Replacement effects in a nanobody modelled against a SERPIN domain-containing protein from Anisakis simplex

Target, SERPIN domain-containing protein (possibly one domain of it): MELKSVARRFGEFYSGDCDHSTGLAAIKTLMKCIEDSKATTVNELTDELKNVEKEMFTTDYSFTTIRSASELFLRFVHSINLIYVSTLSS
Starting nanobody: QVQLQESGGGLVQAGGSLRLSCAASGNIDSIDFMGWYRQAPGKERELVAGIFSNGRALYADSVKGRFTISRDNAKNTVYLQMNSLKPEDTAVYYCAVIFLSEYGYGGPYRYWGQGTQVTVSS

Structure prediction before any mutation:
Amino acid sequence: MELKSVARRFGEFYSGDCDHSTGLAAIKTLMKCIEDSKATTVNELTDELKNVEKEMFTTDYSFTTIRSASELFLRFVHSINLIYVSTLSS
Amino acid sequence: QVQLQESGGGLVQAGGSLRLSCAASGNIDSIDFMGWYRQAPGKERELVAGIFSNGRALYADSVKGRFTISRDNAKNTVYLQMNSLKPEDTAVYYCAVIFLSEYGYGGPYRYWGQGTQVTVSS
């Protein structure tokens, strides 16, 4: 079990293609996890991605930027389902 | 500006097949997700099938095994092959694209097509 694979992917993006942009690295990490998922339904995918989000918060990189990327990612997932988090409208 | 051009809808007998296409154009570098949604009268719009840029597909339970989505990334075009059609599949089908901005955490941005009618007669 690779409990740290999310953090490793993030570090690779951060140092590589994302040129030390924490926010871009977080977004690319989350998108890569979607692409690598074996889920076949939206519900399965959503459940897996919540676990990825939790693991993103365990990294040593900028907490504020990772939180912002994670919130964007959650909106992306909900946009696929046509479920937009109504907390923005309250 | 993003434009979506849908085609392929129409009238078909139950058990028949249709193929929908949707081409995206305009001011986008890449599309993270392309999908087909449908809305029958009096019902909410629902995801039918979607596909990520790497070709990974998702399906609603009601269409899995009957519908196949595919994507041509070079053309930013998505196709929906609909087989074994049932009267319950009658709806307006909408193409959508979703992408994230790599700068400033913008998005998600979603754009809709105008819709194409699919009518399945018994």
């Amino acid at each position: 079990m690779e409990l740290k694979s999310v953090a490793r992917r993030f570090g690779e993006f951060y140092s590589g293609d994302c040129d030390h942009s924490t926010g871009l690295a977080a977004i690319k990490t989350l998108m890569k996890c979607i692409e690598d998922s074996k889920a076949t339904t939206v519900n399965e995918l959503t459940d897996e991605l919540k676990n990825v989000e939790k693991e993103m918060f365990t990294t040593d990189y900028s907490f504020t930027t990772i939180r912002s990327a994670s919130e964007l990612f959650l909106r992306f997932v909900h946009s696929i389902n046509l479920i937009y988090v109504s907390t923005l409208s309250s | 500006q993003v434009q979506l051009q849908e085609s392929g809808g129409g009238l078909v007998q139950a058990g028949g097949s249709l193929r929908l296409s949707c081409a995206a154009s305009g001011n986008i570098d890449s599309i993270d997700f392309m999908g087909w949604y449908r809305q029958a009268p009096g019902k909410e719009r629902e995801l039918v099938a979607g596909i990520f840029s790497n070709g990974r597909a998702l399906y609603a339970d009601s269409v899995k095994g009957r519908f196949t989505i595919s994507r041509d990334n070079a053309k930013n075009t998505v196709y929906l092959q609909m087989n074994s059609l049932k009267p319950e599949d009658t709806a307006v089908y909408y193409c959508a694209v979703i992408f994230l901005s790599e700068y400033g955490y913008g998005g998600p941005y979603r754009y809709w097509g105008q819709g194409t009618q699919v009518t399945v007669s018994s």

Everything reported here is a computer prediction, both the structures and the rankings, which rest on how a model judges each interface; nothing has been measured, and whether any design binds is unknown. Residues are numbered sequentially along each chain, not by an antibody scheme.

The first round makes A57L + L100F on the starting nanobody. Ala57, in CDR2, has no steady contact with the target, while Leu100, in CDR3, lies against target Met31, Leu72 and Phe76. The variant ranks worse, and the starting design stays the running best. The model does not settle on a reliable pose, so no new contacts can be read. Both new side chains are bulkier, which may make them hard to fit, but the pair cannot be separated.

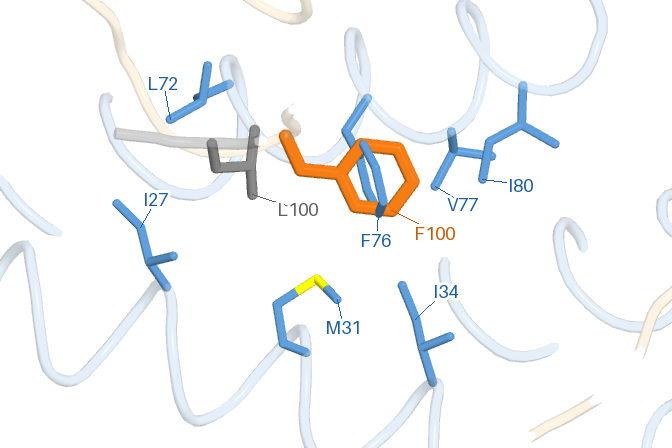
Close-up of L100F, laid onto the earlier design's pose, with the old side chain gray, the new one orange and target residues, including Met31, Leu72 and Phe76, blue. The close-ups each come from a single predicted structure, whose polar contacts are dashed; the description keeps to bonds found in a majority of the models.

The next round makes F33G + N54D + L58F. Phe33, in CDR1, rests on target Phe76 and Ile80; Asn54, in CDR2, sits against Glu35; Leu58, also in CDR2, only grazes Ala39. Predicted affinity is far lower, and the running best is unchanged. Again the pose is too uncertain to give contacts. Gly33 has no side chain to cover Phe76 and Ile80, a plausible part of the loss, though three replacements came together.

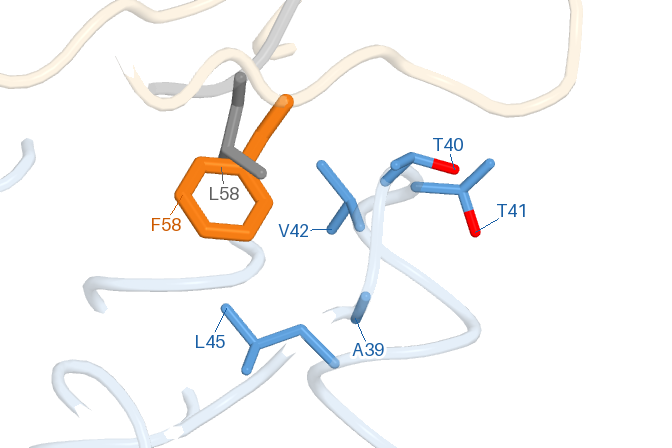
Close-up of L58F, with target Ala39, Thr40, Thr41, Val42 and Leu45.

Three replacements follow: N54S + R56Y + Y105L. Asn54 touches Glu35. Arg56, in CDR2, lies along Glu35, and its side chain hydrogen-bonds to the backbone of Ser37 and Ala39. Tyr105, in CDR3, covers Gly23 and Ile27. The variant ranks about level, so it is not carried forward. Ser54 keeps Glu35, and Tyr56 meets Ile34 and Ser37 while keeping the bond to the Ala39 backbone. Leu105 has no steady contact, and two contacts elsewhere go: Asp32 with Met31, and the Ser53 hydrogen bond to Glu35. Tyr56's new nonpolar contact with Ile34 may offset some of this.

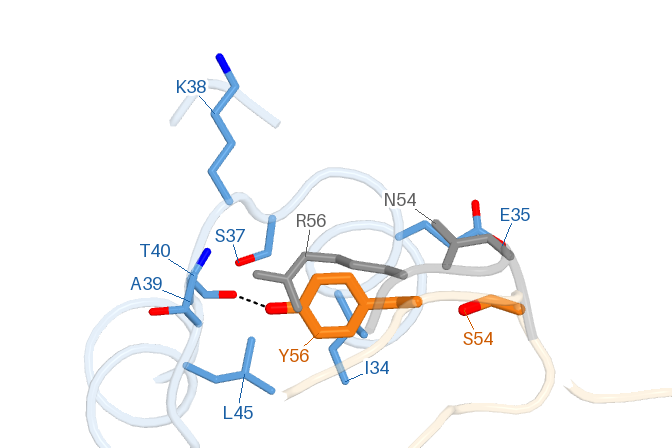
Close-up of R56Y + N54S, with target residues including Ile34, Glu35, Ser37 and Ala39.

N54S returns in the next round, now as N54S + R56K + S101N on the same starting design. Asn54 and Arg56 make the contacts just described, and Ser101, in CDR3, merely brushes Ile27. Predicted affinity is higher, and all three replacements are carried into a new running best. Ser54 stays against Glu35. Lys56 touches Ile34 and Ser37, and its side chain keeps both backbone hydrogen bonds, which probably helps it stand in for Arg. Asn101 has no steady contact. Tyr59 gains a backbone-to-backbone hydrogen bond with Thr40, while Ser53 loses its bond to Glu35. No single replacement can be credited.

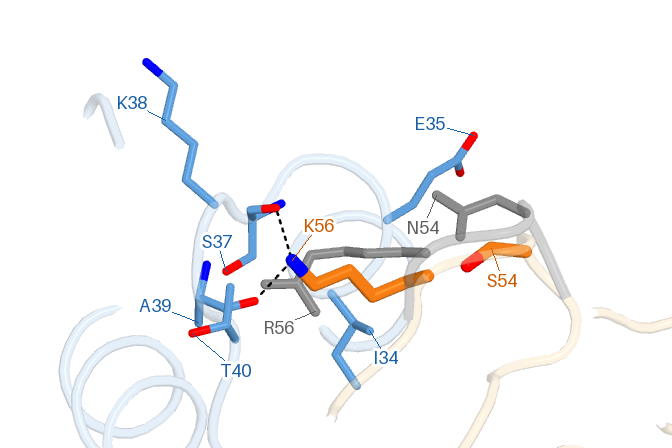
Close-up of R56K + N54S, with target residues including Ile34, Glu35, Ser37 and Ala39.

On this design, the next round makes F33I + L58S + L100G. Phe33 rests on Phe76 and Ile80, Leu58 now lies against Thr40, Thr41 and Val42, and Leu100 covers Leu72, Phe73 and Phe76. The variant ranks far worse, leaving the running best in place. No trustworthy pose emerges. All three replacements shrink a side chain, and a loss of nonpolar surface is the likeliest common thread.

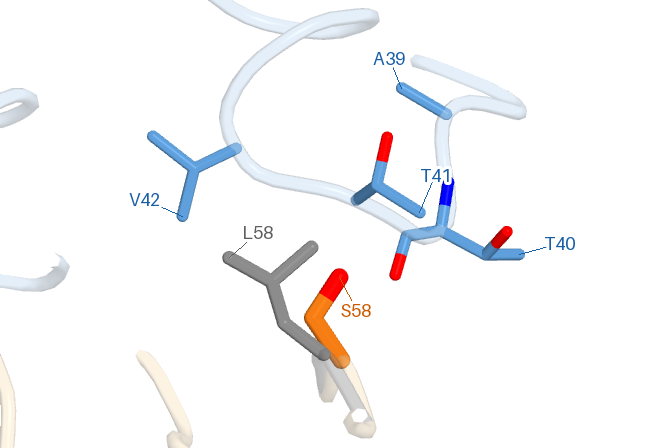
Close-up of L58S, laid onto the earlier design's pose, with target Ala39, Thr40, Thr41 and Val42.

Next comes F33Y + S54A, at the Phe33 that meets Phe76 and Ile80 and the Ser54 that meets Glu35. Predicted affinity is essentially unchanged, and the running best stands. Tyr33 and Ala54 keep those same contacts, although Lys56 leaves Ser37 and the Tyr59 backbone bond with Thr40 disappears. Tyr is still aromatic, which probably explains why it can replace Phe here.

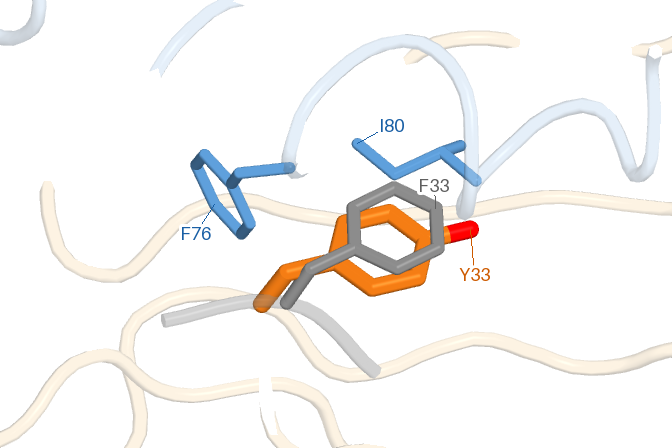
Close-up of F33Y, with target Phe76 and Ile80.

F33Y is tried again in F33Y + S54T + I98W. The first two positions start from the contacts above; Ile98, in CDR3, lies against Phe76, Ser79 and Ile80. The result is another near tie, and nothing is carried forward. Tyr33 holds its place, Thr54 touches Met31 as well as Glu35, and Trp98 keeps only Phe76. Arg45 leaves Leu82, and two backbone hydrogen bonds are lost, Tyr59 with Thr40 and Gly107 to Arg75. Contacts fall overall, so they do not explain the level ranking.

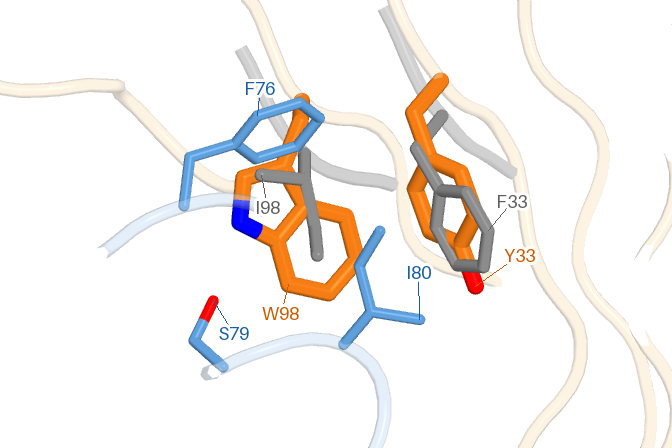
Close-up of I98W + F33Y, with target Phe76, Ser79 and Ile80.

The following round makes Y59M + G104D. Tyr59, in CDR2, contributes its backbone hydrogen bond with Thr40, and Gly104, in CDR3, has no steady contact. The variant ranks better, and both replacements enter the running best. Met59 only skims Thr40 and Asp104 touches nothing steadily, but neighboring Tyr105 gains Leu72. That nonpolar contact may contribute; otherwise the contacts say little about the gain.

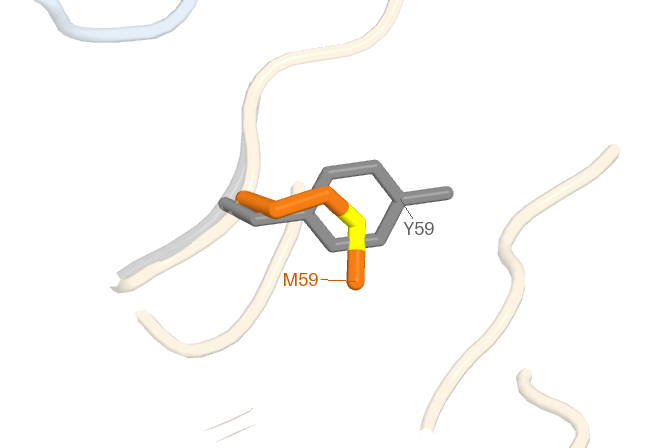
Close-up of Y59M, with no target residue close enough to be drawn.

Now I98V + L100Y is made. Ile98 touches Phe76 and Ile80, and Leu100 covers Leu72, Phe73 and Phe76. Predicted affinity is lower, so the running best is kept. Val98 meets Phe76 and Ser79. Tyr100 reaches Ile27, Met31 and Phe76, and its side chain hydrogen-bonds to the Leu72 backbone. Leu47 gains Val42, and Met59 regains the backbone bond with Thr40. Against this, Asp32 loses Phe76, Glu102 loses Leu24 and Tyr105 loses Leu72. The new contacts apparently do not repay these losses.

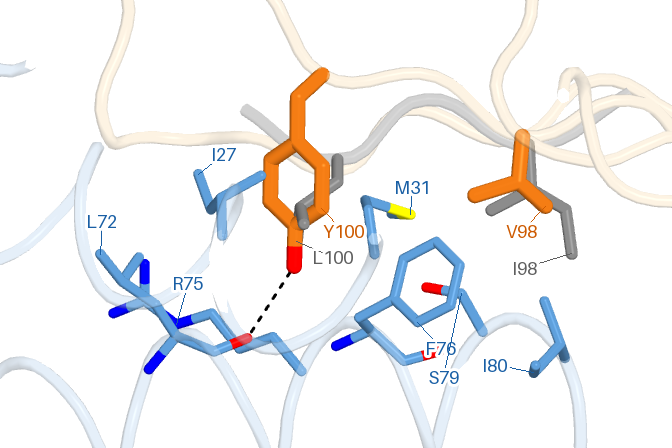
Close-up of L100Y + I98V, with target residues including Ile27, Met31, Leu72, Phe76 and Ser79.

F52M + G107V follows. Phe52, in CDR2, is surrounded by Ile34, Leu45, Phe76 and Ile80, while Gly107, in CDR3, just grazes Leu72 and Arg75. The variant ranks far worse, and the running best remains. The whole pose shifts. Met52 touches Met31, Ile34 and Phe76, and Val107 has no steady contact. Leu47 gains Val77, Met59 forms a backbone bond with Val42, and Asp61 hydrogen-bonds to Thr41. Lost are Asp32 on Phe76, Phe33 on Ile80 and the Tyr37 side chain's bond to the Ile80 backbone. Losing the aromatic ring at 52 may matter, but G107V is not excluded.

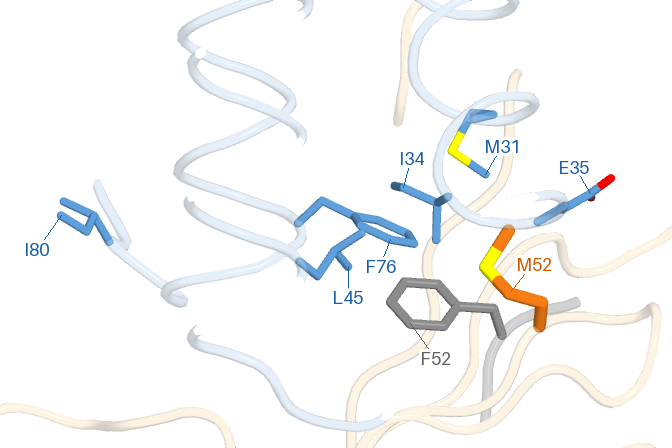
Close-up of F52M, with target residues including Met31, Ile34, Leu45, Phe76 and Ile80.

The next pair is L100F + Y105D. Leu100 covers Leu72, Phe73 and Phe76; Tyr105 lies on Leu72, and its backbone hydrogen-bonds to Arg75. Predicted affinity drops sharply, with no change to the running best. Phe100 keeps only Phe76, and Asp105 has no steady contact. Met59 regains its backbone bond with Thr40 and Pro108 gains Ser79, but Ser54 leaves Glu35 and Glu102 leaves Leu24. A charged Asp is probably a poor substitute for an aromatic residue beside Leu72.

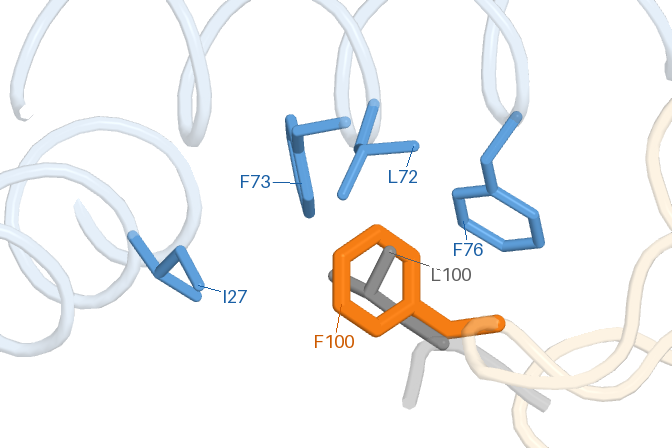
Close-up of L100F, with target Ile27, Leu72, Phe73 and Phe76.

K56T + D104G + P108M comes next. Lys56 touches Ile34, and its side chain hydrogen-bonds to the Ser37 and Ala39 backbone. Asp104 has no steady contact, and Pro108, in CDR3, lies on Arg75 and Phe76. The variant ranks far better, and all three replacements join the running best, returning 104 to its original Gly. Thr56 now touches Ile34, with a side-chain hydrogen bond to that residue's backbone. Gly104 grazes Leu72, and Met108 meets Phe76 and Ser79. Leu47 gains Ile80, Met59 its backbone bond with Thr40, and Tyr103 Lys28. Leu100 gives up Leu72 and Phe73, and Glu102 gives up Leu24. Met's long nonpolar side chain plausibly suits Phe76, but the gain belongs to the trio.

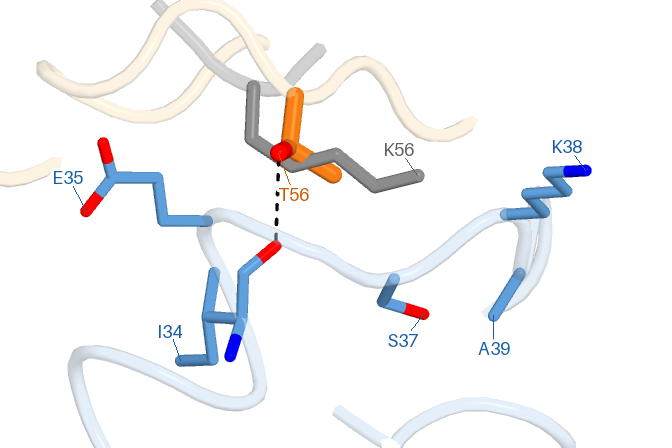
Close-up of K56T, with target Ile34, Glu35, Ser37, Lys38 and Ala39.

The new design is then given L58N + Y103D + Y105L. Leu58 lies against Thr40, Thr41, Val42 and Ile80; Tyr103, in CDR3, against Leu24, Ile27, Lys28 and Met31; Tyr105 against Leu24, Ile27 and Leu72. Predicted affinity is far lower, and the running best holds. The pose shifts, and none of the three new residues has a steady contact. Phe52 gains Met31 and Glu35 but loses Leu45, Ser54 hydrogen-bonds to Glu35, Asp32 leaves Phe76 and Leu47 leaves Ile80. Polar Asn and charged Asp probably fit these largely nonpolar surroundings poorly.

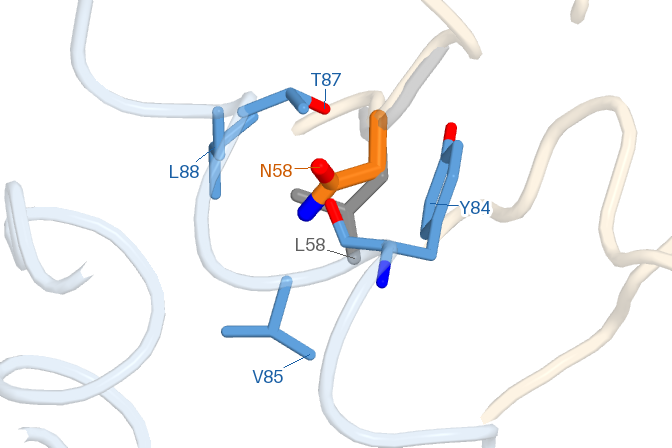
Close-up of L58N, the old binder laid onto the new pose, with target Tyr84, Val85, Thr87 and Leu88.

F52M + L100I + Y103D is the next combination. Phe52 has its four neighbors Ile34, Leu45, Phe76 and Ile80, Leu100 touches Phe76, and Tyr103 spans Leu24, Ile27, Lys28 and Met31. The variant ranks far worse and is dropped. Without a dependable pose there are no contacts to compare. Losing two aromatic side chains at once is a likely contributor, though L100I is not ruled out.

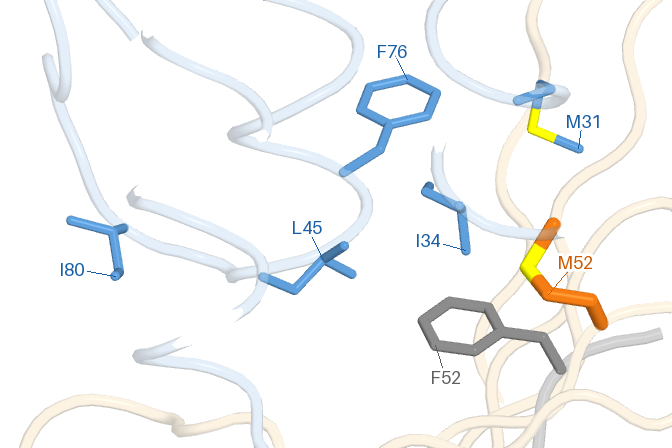
Close-up of F52M, with target Met31, Ile34, Leu45, Phe76 and Ile80.

The round after this makes F33H + Y103S + Y105G, at three aromatic residues: Phe33 on Phe76 and Ile80, and Tyr103 and Tyr105 with the contacts given above. Predicted affinity is again far lower, and the running best is untouched. His33 still meets Phe76 and Ile80, and Leu100 gains Phe73, but Ser103 and Gly105 have no steady contact. The loss of both Tyr side chains is the likelier cause.

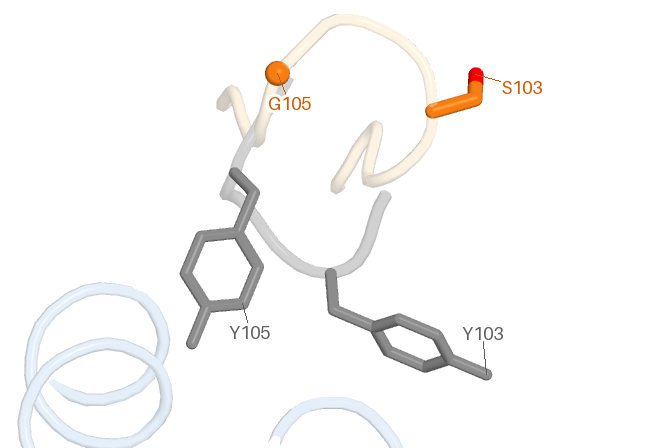
Close-up of Y103S + Y105G, the old binder laid onto the new pose, with no target residue close enough to be drawn.

L58N + M59R + L100I is next. Leu58 lies on Thr40, Thr41, Val42 and Ile80, Met59 bonds to Thr40 backbone to backbone, and Leu100 touches Phe76. This variant too ranks far worse, and the running best is retained. The pose cannot be trusted, so contacts offer no explanation. Polar Asn in place of nonpolar Leu may be part of it.

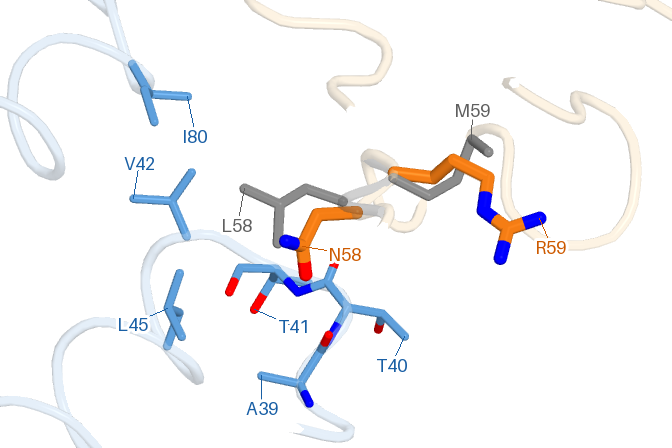
Close-up of L58N + M59R, laid onto the earlier design's pose, with target residues including Thr40, Thr41, Val42 and Ile80.

D32M + F52L follows. Asp32, in CDR1, touches Phe76, and Phe52 has its four nonpolar neighbors. Predicted affinity falls steeply, and neither replacement is kept. Met32 still meets Phe76, but Leu52 retains only Leu45 and Phe76. Thr56 leaves Ile34, its side chain now bonding to the Ser37 backbone; Ile98 gains Ser79, and Leu100 trades Phe76 for Phe73. Leu is smaller than Phe, which probably explains the lost contacts at 52.

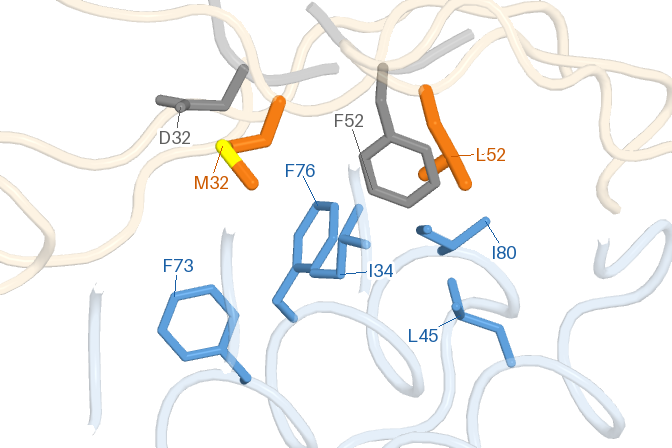
Close-up of F52L + D32M, with target Ile34, Leu45, Phe73, Phe76 and Ile80.

The last round makes S54N + Y105S. Ser54 sits against Glu35, and Tyr105 against Leu24, Ile27 and Leu72. The variant ranks far worse, so the running best stands. The pose shifts: Asn54 touches Met31 and its side chain hydrogen-bonds to that residue's backbone, while Ser105 has no steady contact. Thr56 loses Ile34, and Tyr103 loses Lys28 and Met31. Small, polar Ser probably cannot replace Tyr's nonpolar coverage, though S54N may also contribute.

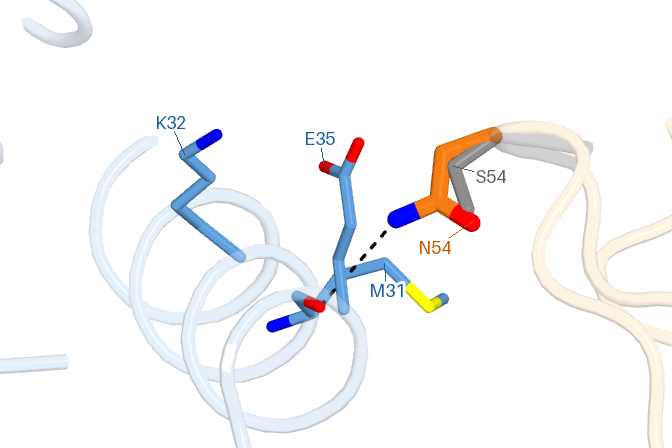
Close-up of S54N, the old binder laid onto the new pose, with target Met31, Lys32 and Glu35.

The overall best is therefore the design from the K56T + D104G + P108M round. It differs from the start by N54S + R56T + Y59M + S101N + P108M, and its predicted affinity is far higher than the starting design's.

Final nanobody: QVQLQESGGGLVQAGGSLRLSCAASGNIDSIDFMGWYRQAPGKERELVAGIFSSGTALMADSVKGRFTISRDNAKNTVYLQMNSLKPEDTAVYYCAVIFLNEYGYGGMYRYWGQGTQVTVSS

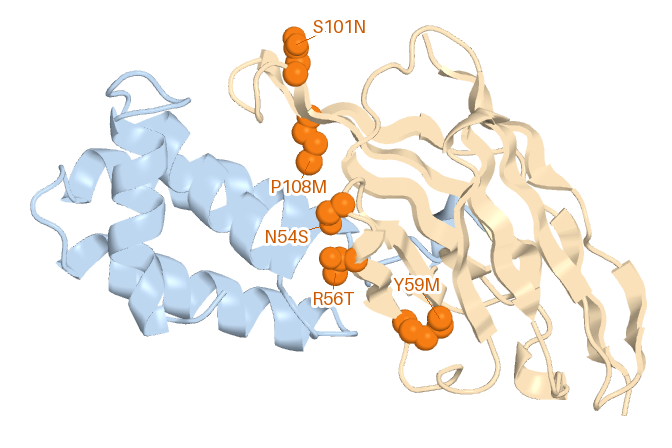
The whole final complex, with the target pale blue, the binder pale orange and the side chains that differ from the start as orange spheres.

Taken together, the predictions favor a binder that covers a largely nonpolar surface on this target, centered on Phe76 and Ile80 and extending to Ile34, Leu45, Leu72, Ile27 and Leu24. Position 33 favors an aromatic residue: Phe and Tyr rank alike, while Gly and Ile appear only in much weaker combinations. Position 52 favors Phe, since Met and Leu both accompany large losses. Leu is favored at 58 and 100, where every substitute tried came in a lower-ranked combination. Tyr is favored at 103, and at 105 in the later designs, although Leu105 was part of a level result early on. Near Glu35, position 54 accepts small residues such as Ser, Ala or Thr, and position 56 can be Thr, bonding to the target's backbone. Met at 59 and 108 belongs to the best design. What to avoid is polar, charged or much smaller side chains where Leu58, Tyr103 and Tyr105 sit. Almost all of these replacements were tested in company, so each preference is a lead to test singly, not a settled rule.